Researcher: The target is a DUF3127 domain-containing protein, possibly a single domain of it: MKNKITITGKISAILEKEYQGTKTTQVQFLMESDSKGIEVIKVKITKDEDKLKLFKDAIVSIPVSIVAVNGNLYYSQSDYMSVSNHTNKDTQK

The starting binder is a nanobody, numbered sequentially along its chain: QVQLVESGGGVVQPGRSLRLSCAASGFTFSSYSMGWYRQAPGKQRELVARISSDGSQTNYADSVKGRFTISRDNSKNTMYLQMNSLKPEDTAVYYCAAYTTSGTRDSNTYWGQGTQVTVSS

A model of the two together, with the target as the first chain:
């Protein structure tokens, strides 16, 4: 059993991708670090109900599974996501 | 008490239009994102369209893009789905859904009872 990893951040982009007739949803985050600068973290969304929560600039926490392929990390949603520490708002009001 | 009540379903011929409404009560409507899901017989419920709380962001399933339009009127606590150029494949029960950030995951999504849309010649 691995530690549960959660990606928490502000959604920068939401992409609908299609592969071999299968549609998937990907959420992208911009993450900063002192050592690497700005990186794009990409998370595949696997829970269809959670798509209702996906809007640009929403702050979310997504539990993920991680797969490393040729030195690249791929994140896939492993459980239902939450909106972190916020009221009923999903946008700035 | 959160309530979502769908209306506007019916039986129509292919190529015609319907407008679904979702009347909402029991919460501050303008603070919730909302969406329409549908479920055809023998299939899993799928997202059709979603709209942000202020209406500024929308997203559609590819199967309905260009034909369906989601909208909301926060002064009337109502969300709409304008369905144009209806096809037999659109036949389903349509559900209104609302997302809130209060509480657990199960308490964060509310569902209406559904309205039947049947498209047949």
């Amino acid at each position: 059993m691995k530690n549960k990893i959660t990606i928490t951040g502000k959604i920068s982009a939401i992409l609908e991708k299609e592969y071999q007739g299968t549609k998937t949803t990907q959420v992208q985050f911009l993450m900063e670090s002192d050592s690497k600068g700005i990186e794009v973290i990409k998370v595949k969304i696997t829970k269809d109900e959670d798509k209702l929560k996906l809007f640009k600039d929403a702050i979310v926490s997504i539990p993920v599974s991680i797969v490393a392929v040729n030195g690249n990390l791929y994140y896939s949603q492993s459980d239902y996501m939450s909106v972190s520490n916020h009221t009923n708002k999903d946008t700035q009001k | 008490q959160v309530q979502l009540v769908e209306s506007g379903g019916g039986v129509v011929q292919p190529g015609r239009s319907l407008r679904l409404s979702c009347a909402a009560s029991g919460f501050t409507f303008s603070s919730y994102s909302m969406g329409w899901y549908r479920q055809a017989p023998g299939k899993q419920r799928e997202l059709v369209a979603r709209i942000s709380s202020d209406g500024s962001q929308t997203n559609y399933a590819d199967s309905v893009k260009g034909r369906f339009t989601i909208s909301r009127d926060n002064s009337k606590n109502t969300m709409y789905l304008q369905m144009n150029s209806l096809k037999p494949e659109d036949t389903a029960v349509y559900y209104c859904a609302a997302y809130t950030t209060s509480g657990t995951r199960d308490s964060n999504t509310y569902w209406g009872q559904g309205t039947q849309v049947t498209v047949s010649s």

Modeller: All structures and binding effects here are inferred by computation, not measured.

Researcher: The first variant is S31E, in the binder's CDR1, where Ser31 has no steady contact with the target. Is binding gained or reduced?

Modeller: Reduced, in the prediction. The variant has no reliable pose, and the serine had no contact to lose, so the cause is unclear. The starting design remains the reference, the best so far, against which each variant is compared.

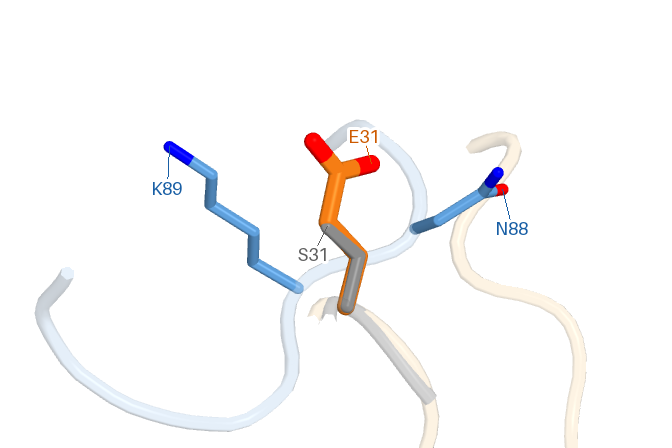
S31E laid onto the reference pose near target Asn88 and Lys89, with the old side chain gray, the new one orange and target residues blue. Only one of the repeated predictions is pictured each time, with dashes for its possible hydrogen bonds; the text counts only contacts that most of the models share.

Researcher: In CDR3, Arg105 forms a salt bridge with target Glu49, and it hydrogen-bonds to and rests against target Tyr80. After R105W, does the binder attach better?

Modeller: No, it is predicted to attach less well, and its placement is uncertain. Tryptophan offers a broad packing surface but no positive charge, so losing the salt bridge is a plausible cause.

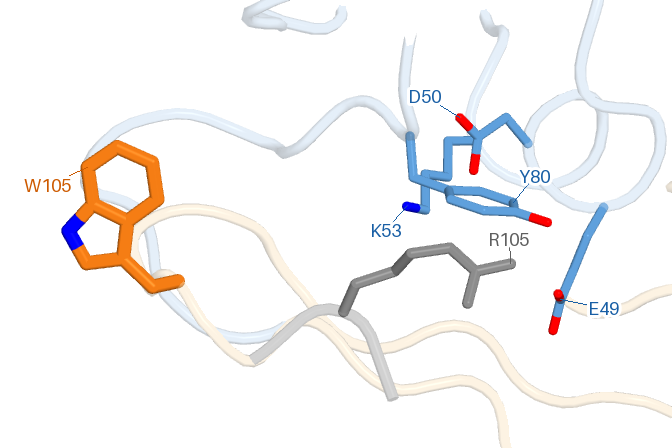
R105W laid onto the reference pose, with target Glu49, Asp50, Lys53 and Tyr80.

Researcher: R105F replaces the same arginine, together with Y99T in CDR3, where Tyr99 lies against target Leu52, Lys53 and Val83. Does the pair weaken or strengthen binding?

Modeller: It weakens predicted binding, and no dependable pose emerges. Phenylalanine cannot form the salt bridge either, but its effect cannot be separated from that of the threonine.

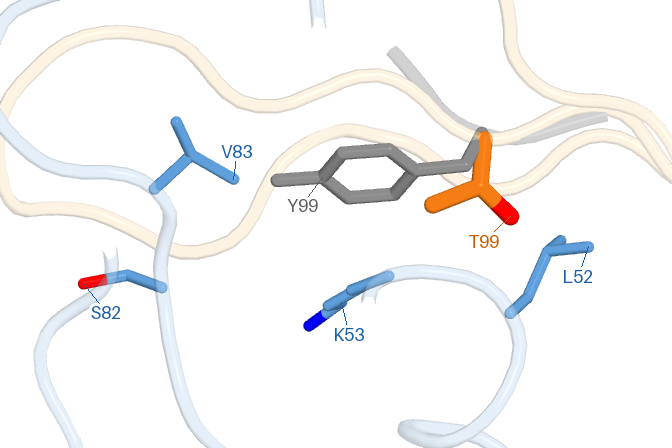
Y99T laid onto the reference pose, with target Leu52, Lys53, Ser82 and Val83.

Researcher: Thr101 in CDR3 only grazes target Val83. Does T101L favour binding or disfavour it?

Modeller: It disfavours it, as modelled. A larger hydrophobic side chain might seem suited to a neighbouring valine, but there is no trustworthy pose to show such packing or to explain the loss.

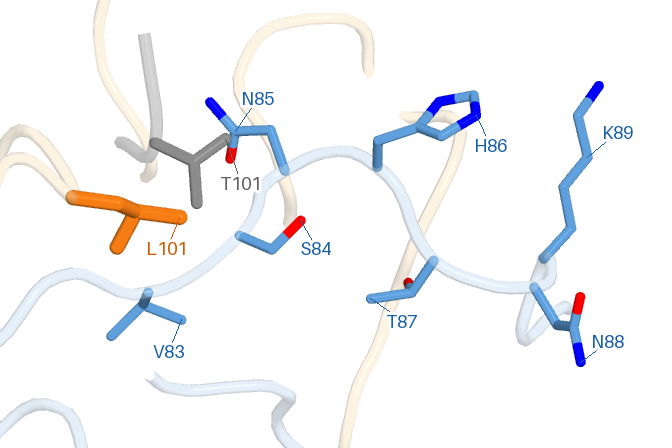
T101L with the target stretch from Val83 to Lys89.

Researcher: Gln57 in CDR2 rests on target Phe55 and hydrogen-bonds to the backbone of target Lys56, while Thr100 in CDR3 has no lasting contact. Is binding gained or reduced with Q57Y and T100G?

Modeller: Predicted binding is reduced, and the new contacts are uncertain. Tyrosine may be unable to reproduce the hydrogen bond of the glutamine, though this pair alone cannot assign blame.

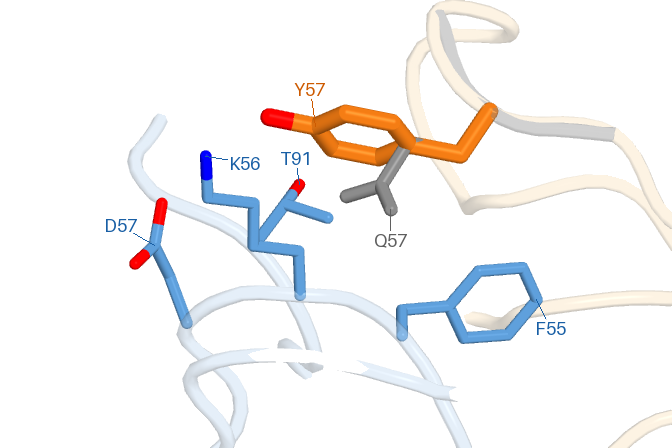
Q57Y laid onto the reference pose, with target Phe55, Lys56 and Asp57.

Researcher: Ser33 in CDR1 hydrogen-bonds to the backbone of target Leu52 and touches target Phe55. Asp54 in CDR2 has no steady partner. Does the binder attach better with S33F and D54L?

Modeller: No, it is expected to attach less well, with no well-defined pose. The phenylalanine lacks serine's hydroxyl and may crowd the target backbone, although the leucine could also contribute.

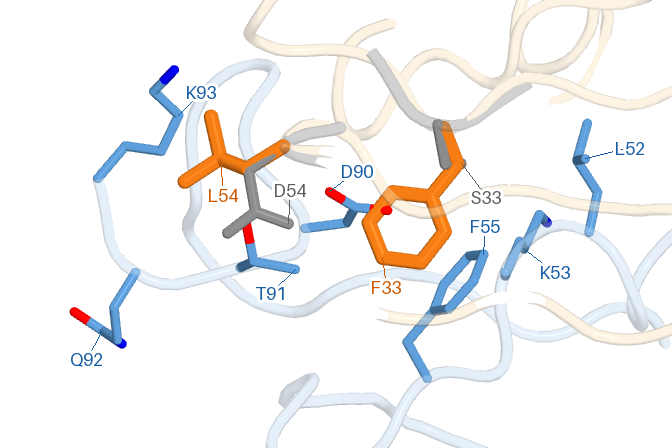
S33F and D54L laid onto the reference pose, with target residues including Leu52, Lys53 and Phe55.

Researcher: Arg50 in CDR2 hydrogen-bonds to the target backbone at Lys51 and Leu54, and packs against its Leu52, Leu54 and Phe55. Does R50K, with D54T at the non-contacting binder position, weaken or strengthen binding?

Modeller: It strengthens computed binding, and both replacements enter the reference. Lys50 keeps the backbone hydrogen bonds and the packing against target Leu52 and Phe55, while Thr54 makes no steady contact. The pose shifts, and framework Arg45 gains a salt bridge with target Asp48. The slimmer lysine may let the binder settle differently, but neither replacement is tested alone.

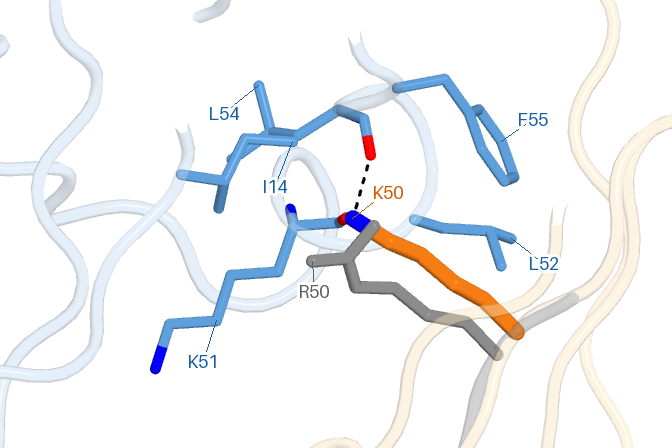
R50K with target Ile14, Lys51, Leu52, Leu54 and Phe55.

Researcher: Ser52 in CDR2 sits against target Phe55. Does S52E favour binding or disfavour it?

Modeller: Neither, it seems from the prediction, so the reference keeps serine. Glutamate touches the same ring, and its charge finds no partner, which may be why it adds nothing.

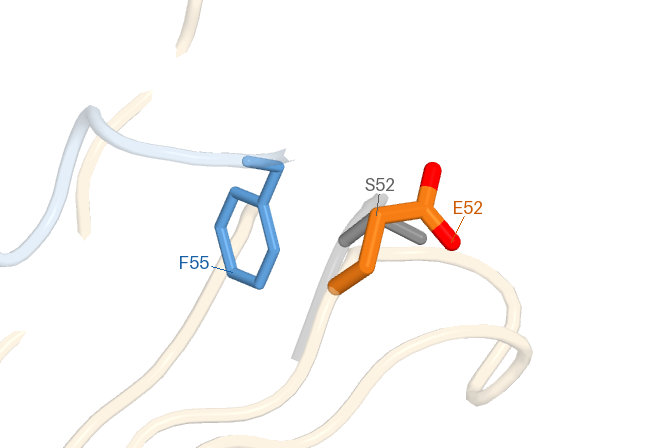
S52E with target Phe55.

Researcher: Tyr32 in CDR1 has no consistent contact with the target. Is binding gained or reduced with Y32S?

Modeller: Gained, according to the prediction, and Ser32 joins the reference. The serine makes no steady contact either, but the pose shifts. An indirect effect on the loop is possible, as the contacts do not explain the gain.

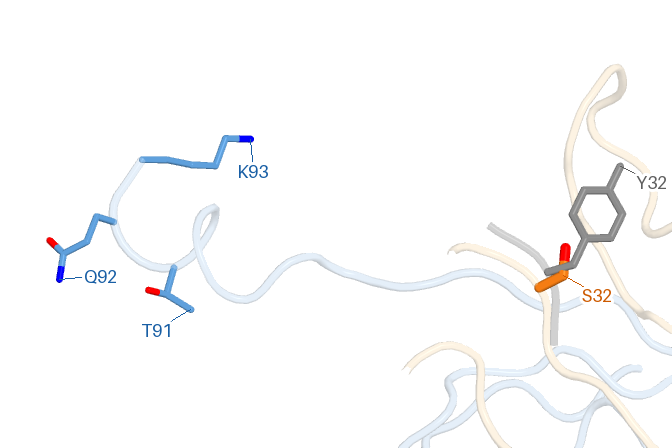
Y32S with target Thr91, Gln92 and Lys93.

Researcher: Y99A removes the CDR3 ring that lies against target Leu52, Lys53 and Val83. Does the binder attach better than before?

Modeller: Yes, it is predicted to attach better, and Ala99 is carried forward. Alanine still meets target Leu52 and Lys53 but not Val83. Binder Ser107 gains a hydrogen bond to target Glu49 and packing against Tyr80, while binder Tyr37 loses packing against target Asp48. A methyl group seems sufficient here, and removing the ring may give CDR3 room to settle.

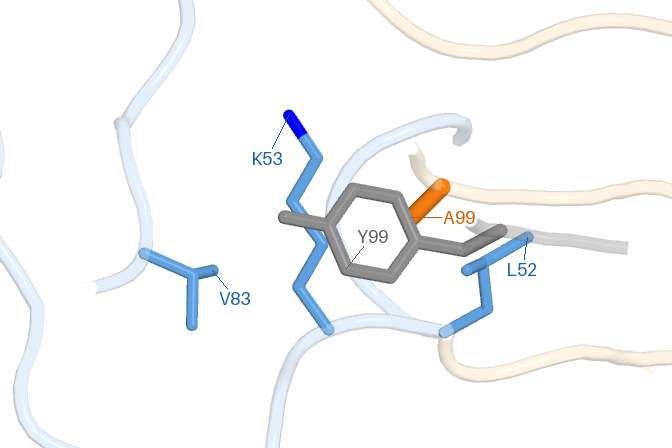
Y99A with target Leu52, Lys53 and Val83.

Researcher: Now T100G comes alone, with binder Thr100 still lacking a steady contact. Does it weaken or strengthen binding?

Modeller: Neither; modelled binding is steady, and the reference keeps threonine. Glycine has no regular partner either. Binder Thr109 gains a hydrogen bond to the backbone of target Glu49, apparently without a net benefit.

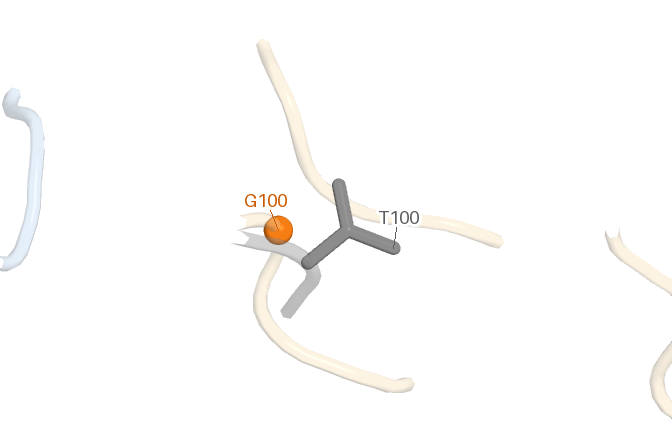
T100G, with no target residue near enough to be drawn.

Researcher: Ile51 in CDR2 just brushes target Phe55. Does I51T favour binding or disfavour it?

Modeller: Neither, as far as the prediction shows, so isoleucine stays. Threonine brushes the ring just as lightly, which suggests that this side chain contributes little to the interface.

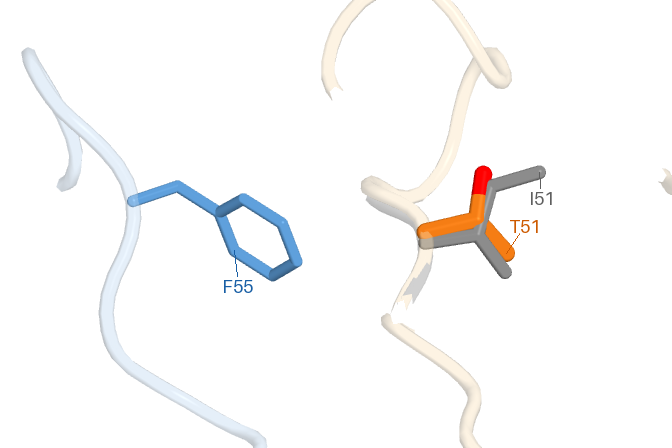
I51T with target Phe55.

Researcher: Q57Y also comes alone, replacing the binder glutamine that touches target Phe55 and bonds to the Lys56 backbone. Is binding gained or reduced?

Modeller: Greatly reduced, in the prediction. Tyrosine still lies against Phe55, but the backbone hydrogen bond disappears and the pose shifts. The glutamine amide probably helps position the binder in a way that contact between aromatic rings cannot replace.

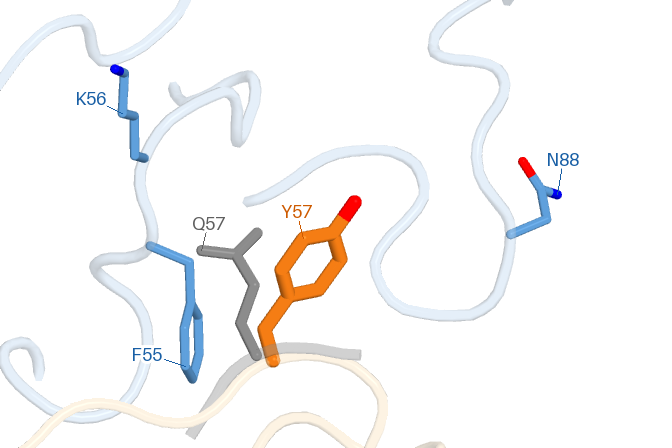
Q57Y with target Phe55, Lys56 and Asn88.

Researcher: In CDR3, Ala99 touches target Leu52 and Lys53, and Thr109 rests against target Glu49. After A99T and T109F, does the binder attach better?

Modeller: No, it is computed to attach less well. Thr99 keeps the alanine's contacts, and Phe109 reaches target Leu52 as well as Glu49. However, the pose moves: binder Ser33 loses its packing against target Phe55, and binder Ser107 loses target Glu49 and Tyr80. Added bulk at either position may displace neighbouring contacts.

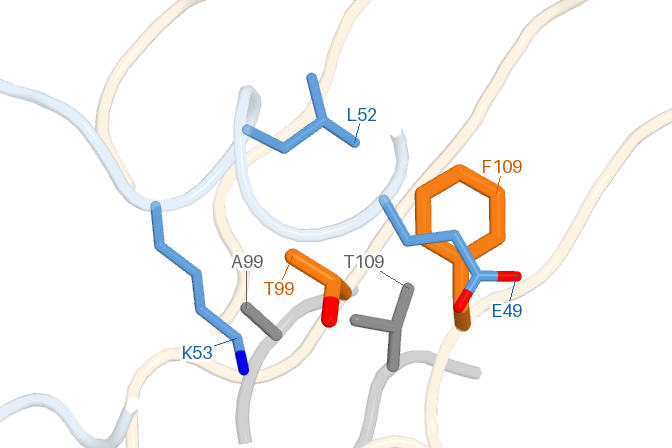
T109F and A99T with target Glu49, Leu52 and Lys53.

Researcher: Also in CDR3, Asp106 scarcely reaches target Tyr80, while Ser107 packs against that ring and hydrogen-bonds to target Glu49. Do D106E and S107V weaken or strengthen binding?

Modeller: They weaken predicted binding. In a shifted pose, Glu106 has no steady contact, while Val107 bonds through its backbone to target Lys53 and packs against Lys53 and Val83. Binder Thr109 gains a hydrogen bond to the target's Glu49 backbone. These additions may not repay the loss of the serine hydroxyl, though either replacement could be responsible.

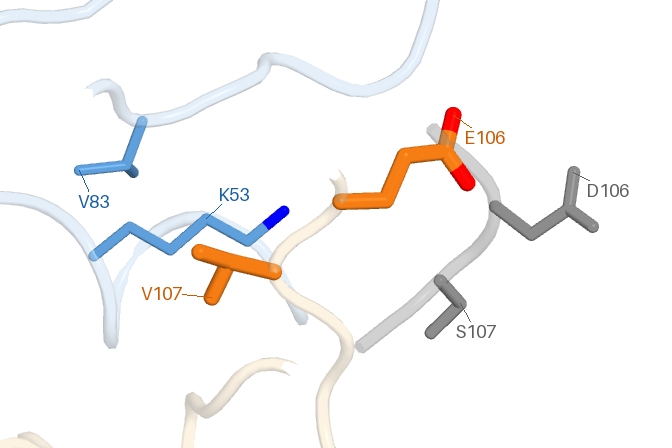
S107V and D106E with target Lys53 and Val83, the old binder laid onto the new pose.

Researcher: T109E replaces the binder threonine that rests against target Glu49. Does it favour binding or disfavour it?

Modeller: It is predicted to disfavour it. Glu109 still packs there, but brings its negative charge close to that of Glu49, and binder Ser107 loses its contacts with target Glu49 and Tyr80. Repulsion is the likely cause. The reference is unchanged.

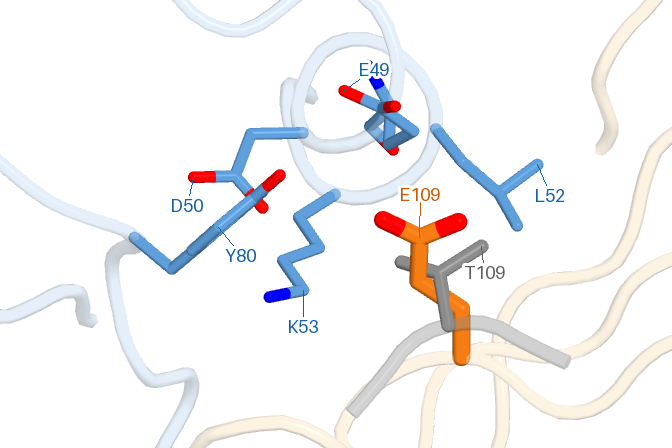
T109E with target Glu49, Asp50, Leu52, Lys53 and Tyr80.

Researcher: S32Y restores the CDR1 tyrosine, alongside T100G in CDR3. Neither Ser32 nor Thr100 has a steady target contact. Is binding gained or reduced?

Modeller: Gained, as modelled, and this variant becomes the reference. Tyr32 has no steady contact, and Gly100 only skims target Val83. The pose shifts, so that binder Tyr37 packs against target Asp48 and Glu49, and binder Ser107 trades target Glu49 and Tyr80 for Ser82. Glycine may let CDR3 bend differently. Yet it made little difference alone, and removing Tyr32 helped earlier, so these effects seem to depend on the surrounding sequence.

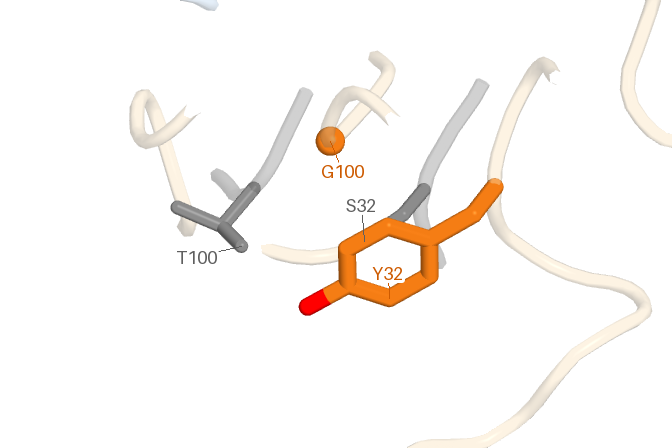
T100G and S32Y, with no target residue near enough to be drawn.

Researcher: Which design is best overall?

Modeller: That last reference, whose predicted binding is far better than that of the starting design and whose interface is modelled with confidence. It carries R50K, D54T, Y99A and T100G: QVQLVESGGGVVQPGRSLRLSCAASGFTFSSYSMGWYRQAPGKQRELVAKISSTGSQTNYADSVKGRFTISRDNSKNTMYLQMNSLKPEDTAVYYCAAAGTSGTRDSNTYWGQGTQVTVSS

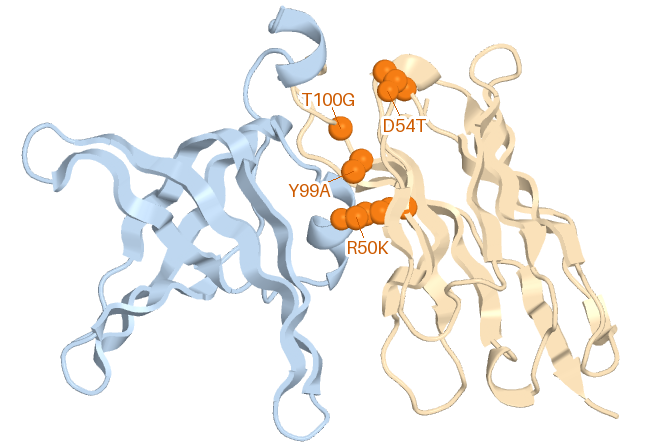
The whole final complex, with the target pale blue, the binder pale orange and the side chains that differ from the start as orange spheres.

Researcher: What does this target want from a binder?

Modeller: The predictions favour hydrogen bonds to the target backbone from Lys51 to Lys56, combined with packing around its Leu52 and Phe55. The binder supplies these through a small polar Ser33, a long, positively charged Lys50 and the amide of Gln57, which has the clearest support. Binder position 99 does better with alanine than with tyrosine.

At the target's acidic Asp48 and Glu49, the favoured binder residues are neutral or positive: Tyr37 bonds to the backbone, Arg45 pairs with Asp48, and Thr109 and Trp111 lie against Glu49. Elsewhere, binder Asp62 pairs with target Lys23, and binder Ser107 hydrogen-bonds to target Lys53 and the Val83 backbone.

On the binder, the predictions argue against tyrosine at 57, glutamate at 31 or 109, leucine at 101 and tryptophan at 105. Larger side chains at 33, 107 and 109 are also suspect, though the hydrophobic ones appear only in paired replacements. Positions 32 and 100 hardly meet the target, yet changes there can move the pose, so they are best judged in combination.